Substitutions in a nanobody directed at a Lin1244/Lin1753-like protein

The target is a Lin1244/Lin1753-like N-terminal domain-containing protein from Eubacteriales, and the sequence used may represent a single domain. The site is a largely helical surface, with adjoining loops, that mixes hydrophobic and acidic side chains. All structures here are computed, and every statement about binding is inferred from them rather than measured.

Target sequence: MNKQTLIKNILTIYNKYGVTQEDIEPLIDGSVKDGYTYDRIYFFLQLAITDAYGLDFFWCTASQMAKAFGTSEERMLEIMKEVHDEVVKEEDLDKPFRVPVEVGEKFFMDKGDMVYD

Starting nanobody (VHH): QVQLQESGGGLVQAGGSLRLSCAASGYTSKLYIMGWYRQAPGKEREFVAAIFRSGGTYYADSVKGRFTISRDNAKNTVYLQMNSLKPEDTAVYYCAAINYINGKPDYWGQGTQVTVSS

Modelled complex:
């Protein structure tokens, strides 16, 4: 994923809530400078908007999460089964599933730098 | 630009309580997790607590069960209720606006001193 595609995808989903490129681009650029991949930024930016605008969940695929966290799709499915009731079948790895905001927050706390020790 | 203003620090006896407040103002505060850090003399600044806009809360092990973070989204204000205070809790307490993408504080308040005497 590149920057233009990331911004396009975010605005396609969230423009209806009033999210603009001007709101998100500085956070994206700062995170790239901090060494984050665009796939990881895409996951956490969706979480940020979901939390900030009071939404219950966002959509993600096992492939997208595997890219964001630098692991296999199979490992990602195991983790999602552990922390999420919705089952993702291996044969449909590109089919989106819901990530509830509280599940996303757990990934942020466990896979980010803030609380992991 | 996010601006953070802490209040509520002071001197308190061991076993006592304090409530810290942090008023946030400025653009883009919606896309930040709010939290508290503290720094004792000669030590590195350490995480204390964080709260998401949805209400999810997270605590350092050293304060779990004694401290409670909360927020008022209408006032854009975050609170830290500190109960059962110990001399070890003596520190400058900083409010922080934590970047939701990278988990790093982008903005800090000036800090408020909390001193717990025996």

Residues are numbered sequentially along each chain, not by an antibody scheme. Each step makes substitutions in the nanobody and is compared with the current lead, initially the starting design.

Step 1 is Ile101Leu in CDR3, where the isoleucine lies against target Leu27, Ser31, Ile41, Phe44 and Leu45. Affinity is expected to stay about the same, and the lead is kept. Leucine retains target Leu27, Phe44 and Leu45 and trades the others for Ile28, suggesting that this hydrophobic patch accepts either isomer.

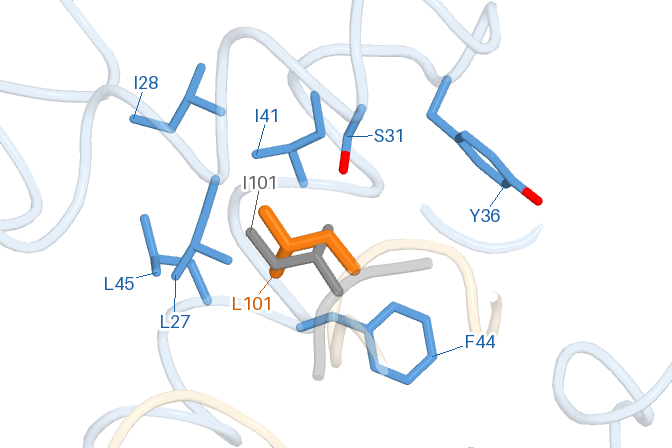
Ile101Leu among target Leu27, Ile41, Phe44 and Leu45, with the old side chain in gray, the new one in orange and target residues in blue. The close-ups each come from a single predicted structure, whose polar contacts are dashed; the text goes by what most predictions agree on, which may be fewer bonds.

Step 2, Ser54Ala, alters a CDR2 serine that hydrogen bonds to target Asp51 and Glu105. No appreciable change in stability is predicted, so the lead stands. Alanine keeps the backbone bond to Asp51 and meets target Val101, so the hydroxyl appears dispensable here.

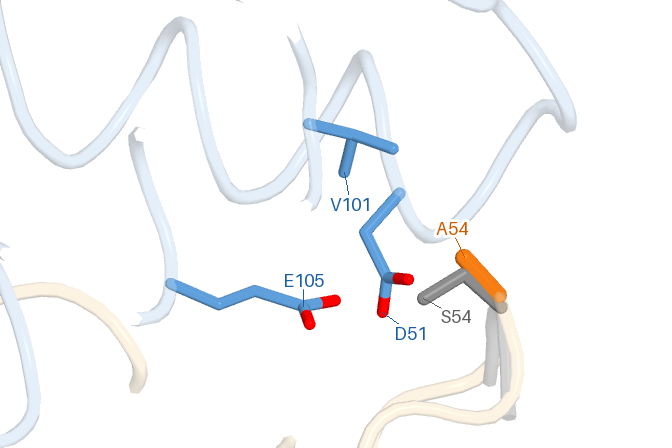
Ser54Ala beside target Asp51, Val101 and Glu105.

Step 3 combines Tyr32Asn + Ile101Ser. Tyr32 in CDR1 rests on target Leu27, as does Ile101 within its hydrophobic patch. The pair is predicted to destabilize the complex severely and is discarded. No reliable binding geometry emerges. Small polar residues probably cover this greasy surface poorly, though neither substitution can be singled out.

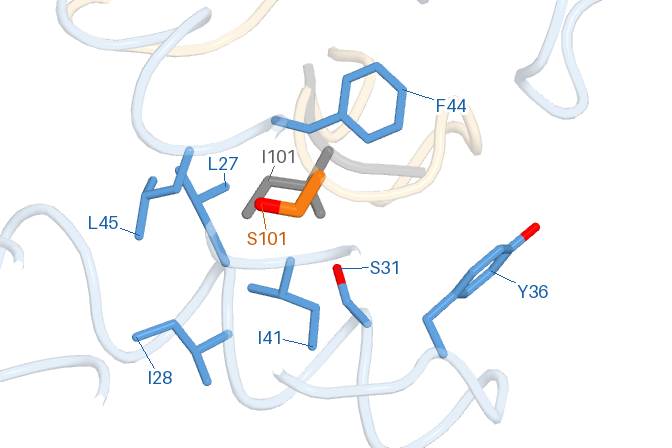
Ile101Ser with target Leu27, Ile41, Phe44 and Leu45.

Step 4 is Phe52Tyr + Tyr100Trp. Phe52 in CDR2 contacts target Asp51, Glu105, Phe108 and Met109, while Tyr100 in CDR3 lies along target Leu47, Ala48 and Asp51 and hydrogen bonds to the aspartate. Expected affinity is essentially unchanged, and neither is adopted. Tryptophan reproduces the contacts of Tyr100, plausibly because it too is an aromatic hydrogen-bond donor. Tyr52 retains only target Asp51 and Glu105.

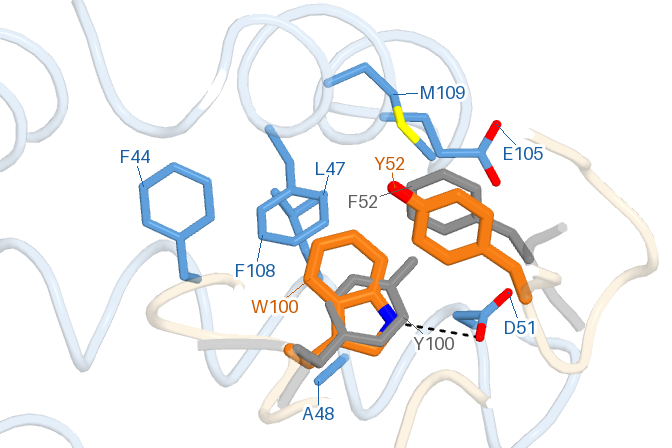
Phe52Tyr + Tyr100Trp near target Leu47, Ala48, Asp51, Glu105 and Phe108.

Step 5, Phe52Leu + Asn99Asp, changes the same phenylalanine and a CDR3 asparagine that only grazes target Leu27, Ser31 and Phe108. The combination is expected to reduce affinity and is set aside. Leu52 reaches only target Glu105, Asp99 remains marginal, and nanobody Asn102 loses its backbone bond to target Tyr36. Either the smaller side chain or the added negative charge facing an acidic target could be responsible.

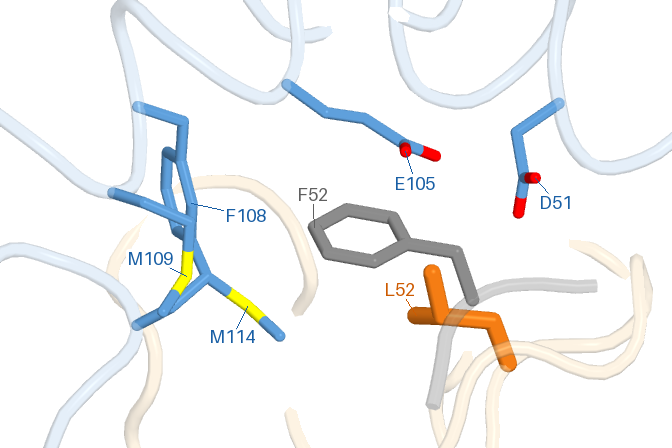
Phe52Leu with target Asp51, Glu105, Phe108 and Met109.

Step 6 pairs Ile101Met + Asn102Tyr. Ile101 occupies the hydrophobic patch, and Asn102 touches target Tyr36 and bonds to it through the backbone. Predicted stability hardly moves, leaving the lead in place. Methionine keeps target Ser31, Ile41 and Phe44 but gives up Leu27 and Leu45, while Tyr102 contacts target Tyr36 and hydrogen bonds to Asp34. Gains and losses may cancel.

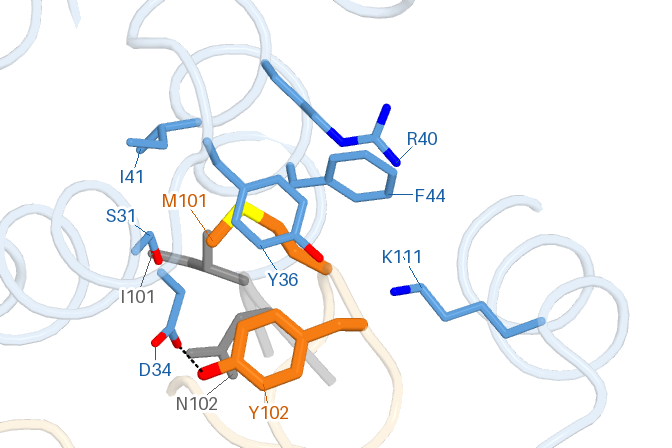
Ile101Met + Asn102Tyr near target Ser31, Asp34, Tyr36, Ile41 and Phe44.

In step 7, Lys30Tyr + Ile101Phe replaces a CDR1 lysine touching target Ala52 and the isoleucine in the patch. A large reduction in affinity is expected, and both are dropped. The variant cannot be placed on the target with confidence. A rigid ring may not fit where aliphatic chains do at position 101, although Tyr30 could also be the cause.

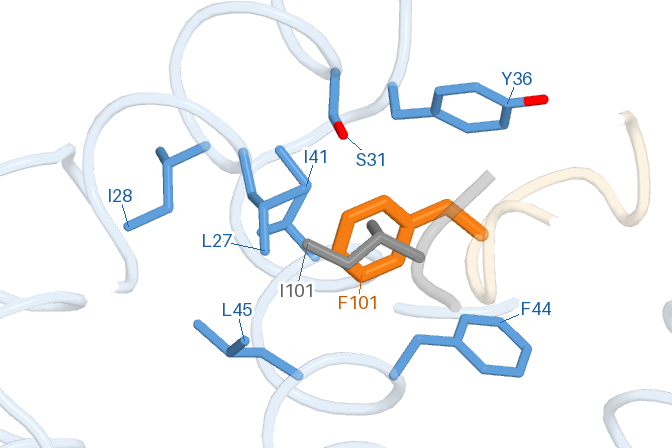
Ile101Phe with target Leu27, Ile41, Phe44 and Leu45.

Step 8 is Gly56Tyr + Ile98Ser. Gly56 in CDR2 just brushes target Glu105, and Ile98 in CDR3 leans on target Met114. Together they are predicted to destabilize the complex greatly, so the lead is retained. The model finds no dependable pose. Lost hydrophobic cover for Met114 and crowding by the tyrosine are both possible explanations.

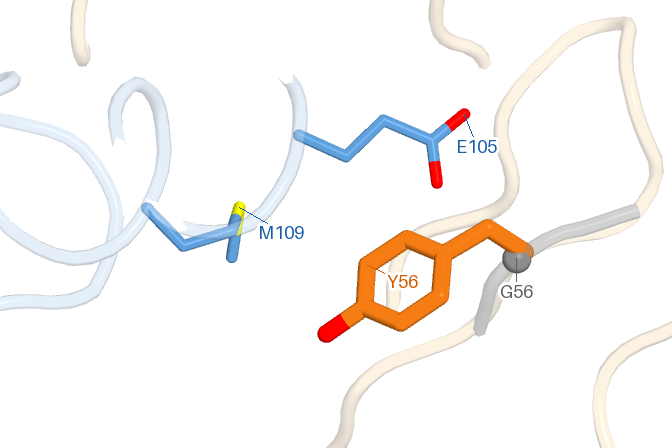
Gly56Tyr near target Glu105 and Met109, with the two designs superimposed.

Step 9 is Phe52Tyr + Gly103Arg. Phe52 contacts target Asp51, Glu105, Phe108 and Met109, and Gly103 in CDR3 lies at the fringe of target Phe108 and Met114. The pair is expected to enhance affinity greatly and becomes the current lead. Arg103 forms a salt bridge with target Glu105 and lies against Phe108, while Tyr52 shifts to target Met114. Nanobody Ser29 also gains a hydrogen bond to the backbone of target Asp23. A long cationic side chain plausibly suits this acidic and aromatic surface. Phe52Tyr brought no gain alongside Tyr100Trp, which points toward the arginine without isolating it.

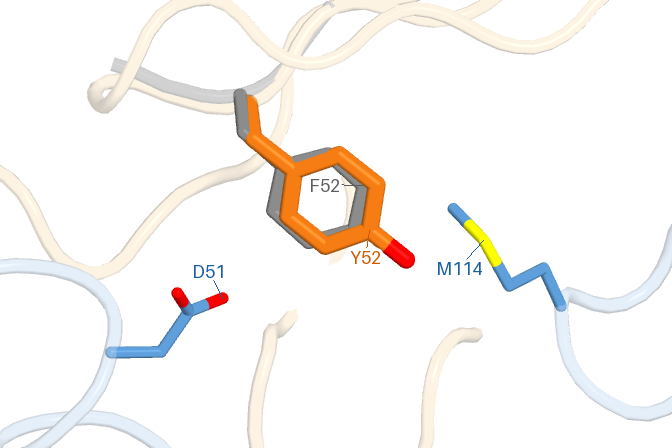
Phe52Tyr with target Asp51 and Met114, with the two designs superimposed.

Step 10 makes Asn99Asp alone. In the current lead, Asn99 touches target Leu27 and hydrogen bonds to its backbone and to target Ser31. The prediction is a strongly destabilized complex, and asparagine stays. Aspartate loses these bonds, and the salt bridge from nanobody Lys104 to target Asp34 also disappears. The likely reason is that a carboxylate cannot donate a hydrogen bond to a backbone carbonyl as the amide does, and it adds negative charge near an acidic surface.

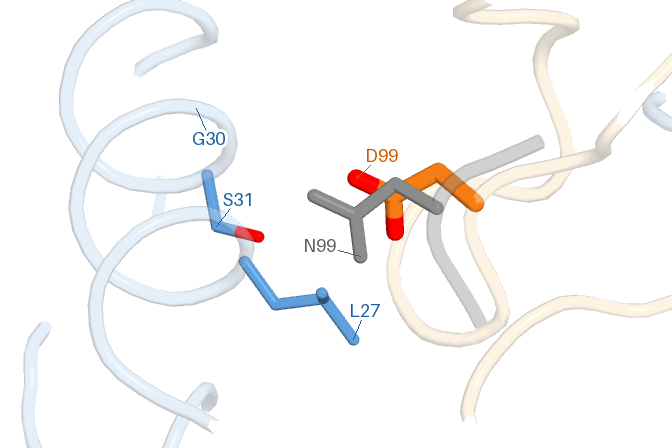
Asn99Asp beside target Leu27, Gly30 and Ser31.

Step 11 is Ser54Gln + Ile101Leu. Ser54 now only skims target Asp51, whereas Ile101 has added target Tyr36 to its patch. Affinity is expected to fall, and the pair is not kept. Gln54 bonds to target Asp51 and the backbone of Thr50, but Leu101 holds only target Leu27, Phe44 and Leu45. Nanobody Tyr52 leaves target Met114, and Arg103 loses its salt bridge. These losses seem to outweigh the new bonds, though leucine alone was neutral in the starting design.

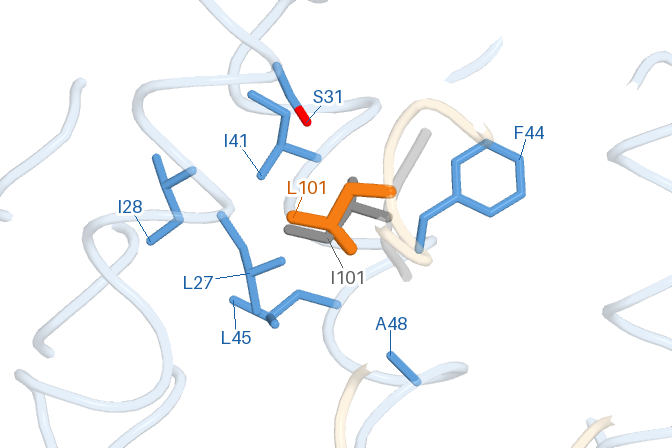
Ile101Leu among target Leu27, Ser31, Ile41, Phe44 and Leu45.

Step 12, Arg103Lys + Pro105Gln, alters the arginine engaging target Glu105 and Phe108 and a CDR3 proline with no persistent target contact. This is expected to reduce affinity sharply and is rejected. The nanobody shifts position, Lys103 makes only a backbone bond to target Tyr36, and Gln105 grazes target Asp34. Nanobody Leu31 and Tyr32 both leave target Leu27. Positive charge alone may be insufficient at position 103, or the proline may be holding the loop in shape.

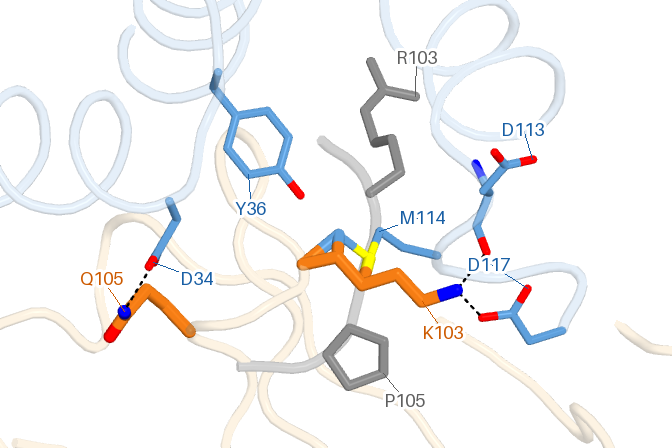
Arg103Lys + Pro105Gln near target Asp34, Tyr36 and Met114, with the two designs superimposed.

Step 13 is Tyr32Asp + Ile33Glu, at CDR1 residues that cover target Leu27 and Met114, respectively. The double substitution is predicted to destabilize the complex, and the lead is unchanged. Asp32 makes no lasting contact, Glu33 hydrogen bonds to target Tyr116 instead, and the Arg103 salt bridge is lost. Carboxylates are probably poor replacements for side chains that shield hydrophobic residues.

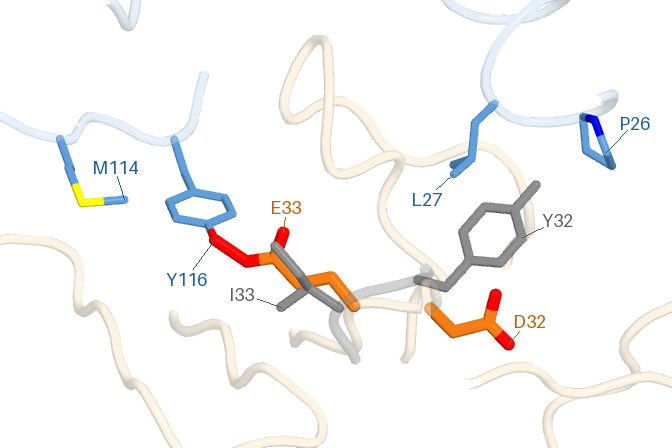
Tyr32Asp + Ile33Glu near target Leu27, Met114 and Tyr116.

Step 14, Gly56Arg, replaces a glycine that has no consistent target contact in the current lead. It is predicted to stabilize the complex and is carried forward in a new lead. Arg56 forms salt bridges with target Asp51 and Glu105, and nanobody Tyr100 gains contact with target Phe108. The gain belongs to this single substitution and most likely reflects a long, positive side chain reaching both carboxylates.

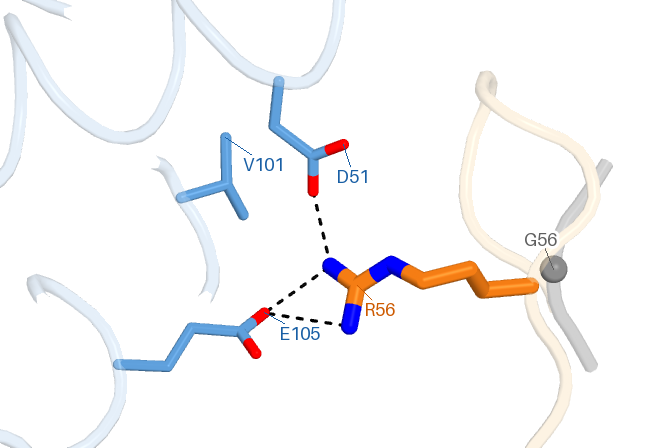
Gly56Arg with target Asp51, Val101 and Glu105.

Step 15 is Ser29Gly + Asn102Glu. Ser29 in CDR1 bonds to the backbone of target Asp23, while Asn102 now hydrogen bonds to target Asp34 and touches Tyr36. Much lower affinity is expected, so neither is retained. Gly29 loses the bond to Asp23, and Glu102 brings its charge close to that of Asp34. Repulsion and a missing CDR1 anchor may both contribute.

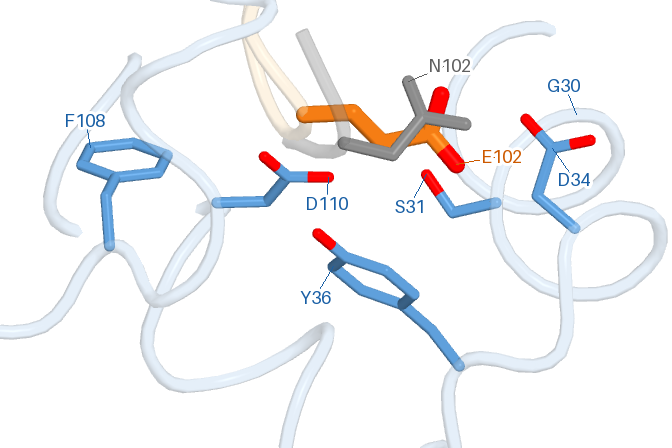
Asn102Glu near target Ser31, Asp34 and Tyr36.

Step 16, Tyr100Ile, replaces the ring that spans target Leu47, Ala48, Asp51 and Phe108 and hydrogen bonds to Asp51. The change is expected to reduce affinity, and tyrosine is kept. Isoleucine touches only target Leu27 and Ala48, and a new salt bridge from nanobody Lys30 to target Asp23 does not make up the difference. Together with the tolerance of tryptophan in step 4, this suggests a preference for a large aromatic donor.

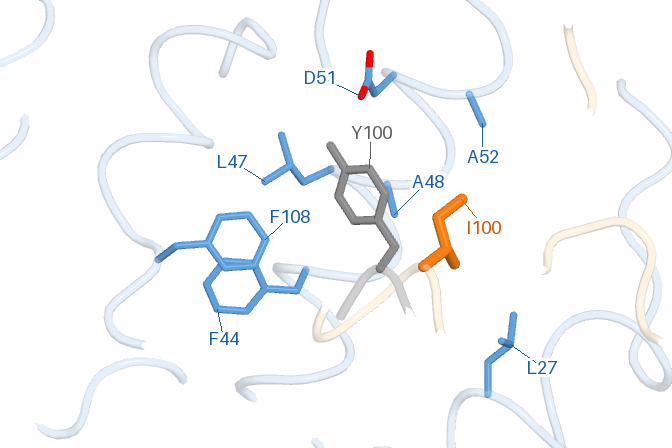
Tyr100Ile among target Leu27, Leu47, Ala48, Asp51 and Phe108.

Step 17 is Arg53Val + Arg103Phe. Arg53 in CDR2 rests against target Ala52, and Arg103 now lies along target Phe108, Met114 and Val115. A less stable complex is predicted, and the lead stands. Val53 scarcely reaches Ala52, and Phe103 keeps Phe108 and Val115 but not Met114. Neither arginine forms a salt bridge in this lead, so lost packing or reduced overall positive charge may account for the result.

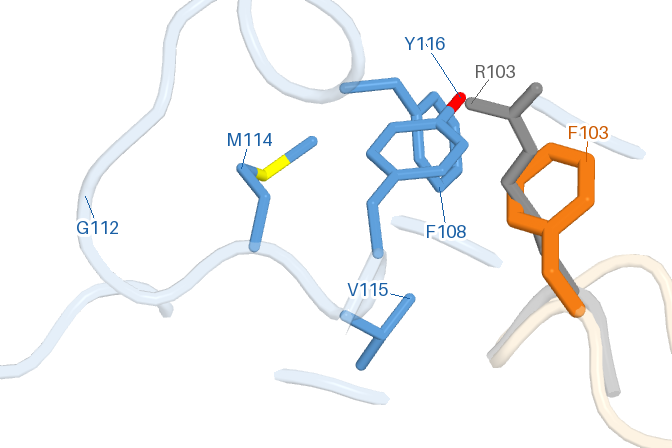
Arg103Phe with target Phe108, Met114 and Val115.

The best design overall is the lead from step 14, carrying Phe52Tyr + Gly56Arg + Gly103Arg. Its interface is modelled with confidence, and it is expected to bind far more strongly than the starting nanobody.

Final nanobody: QVQLQESGGGLVQAGGSLRLSCAASGYTSKLYIMGWYRQAPGKEREFVAAIYRSGRTYYADSVKGRFTISRDNAKNTVYLQMNSLKPEDTAVYYCAAINYINRKPDYWGQGTQVTVSS

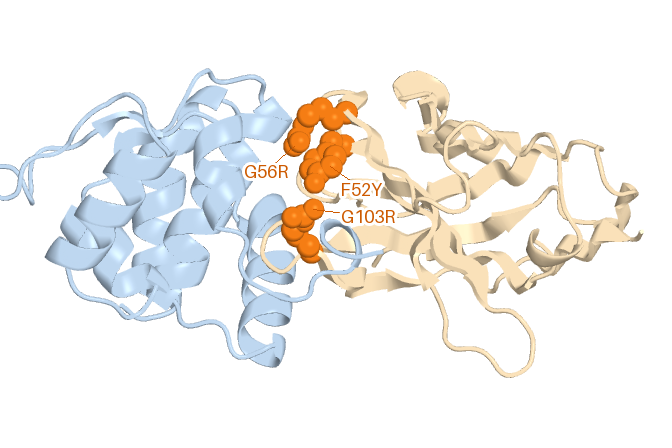
The final complex, with the target in pale blue, the nanobody in pale orange and the side chains that differ from the start as orange spheres.

For this target, the predictions favor hydrophobic cover bordered by hydrogen-bond donors and positive charge. In CDR3, they favor an aliphatic residue such as Ile101 in the patch around target Leu27, Ile41, Phe44 and Leu45, an aromatic donor at position 100 facing target Asp51, and an amide at position 99 for target Ser31 and the Leu27 backbone. Nanobody Leu31 and Tyr32 also cover target Leu27, while Ile33, Phe47, Ala50, Tyr52 and Ile98 surround target Met114. Arginine is favored at position 56, between target Asp51 and Glu105, and, on evidence from paired substitutions, at position 103 beside target Phe108. Nanobody Ser29 anchors the edge at target Asp23, as Asn102 and Lys104 do at target Asp34.

The predictions disfavor acidic side chains, most clearly at position 99 and, in combinations, at 32, 33 and 102. They also disfavor exchanging Tyr100 for isoleucine and, less certainly because these changes came in pairs, placing serine at 98 or 101, phenylalanine at 101, or lysine or phenylalanine at 103.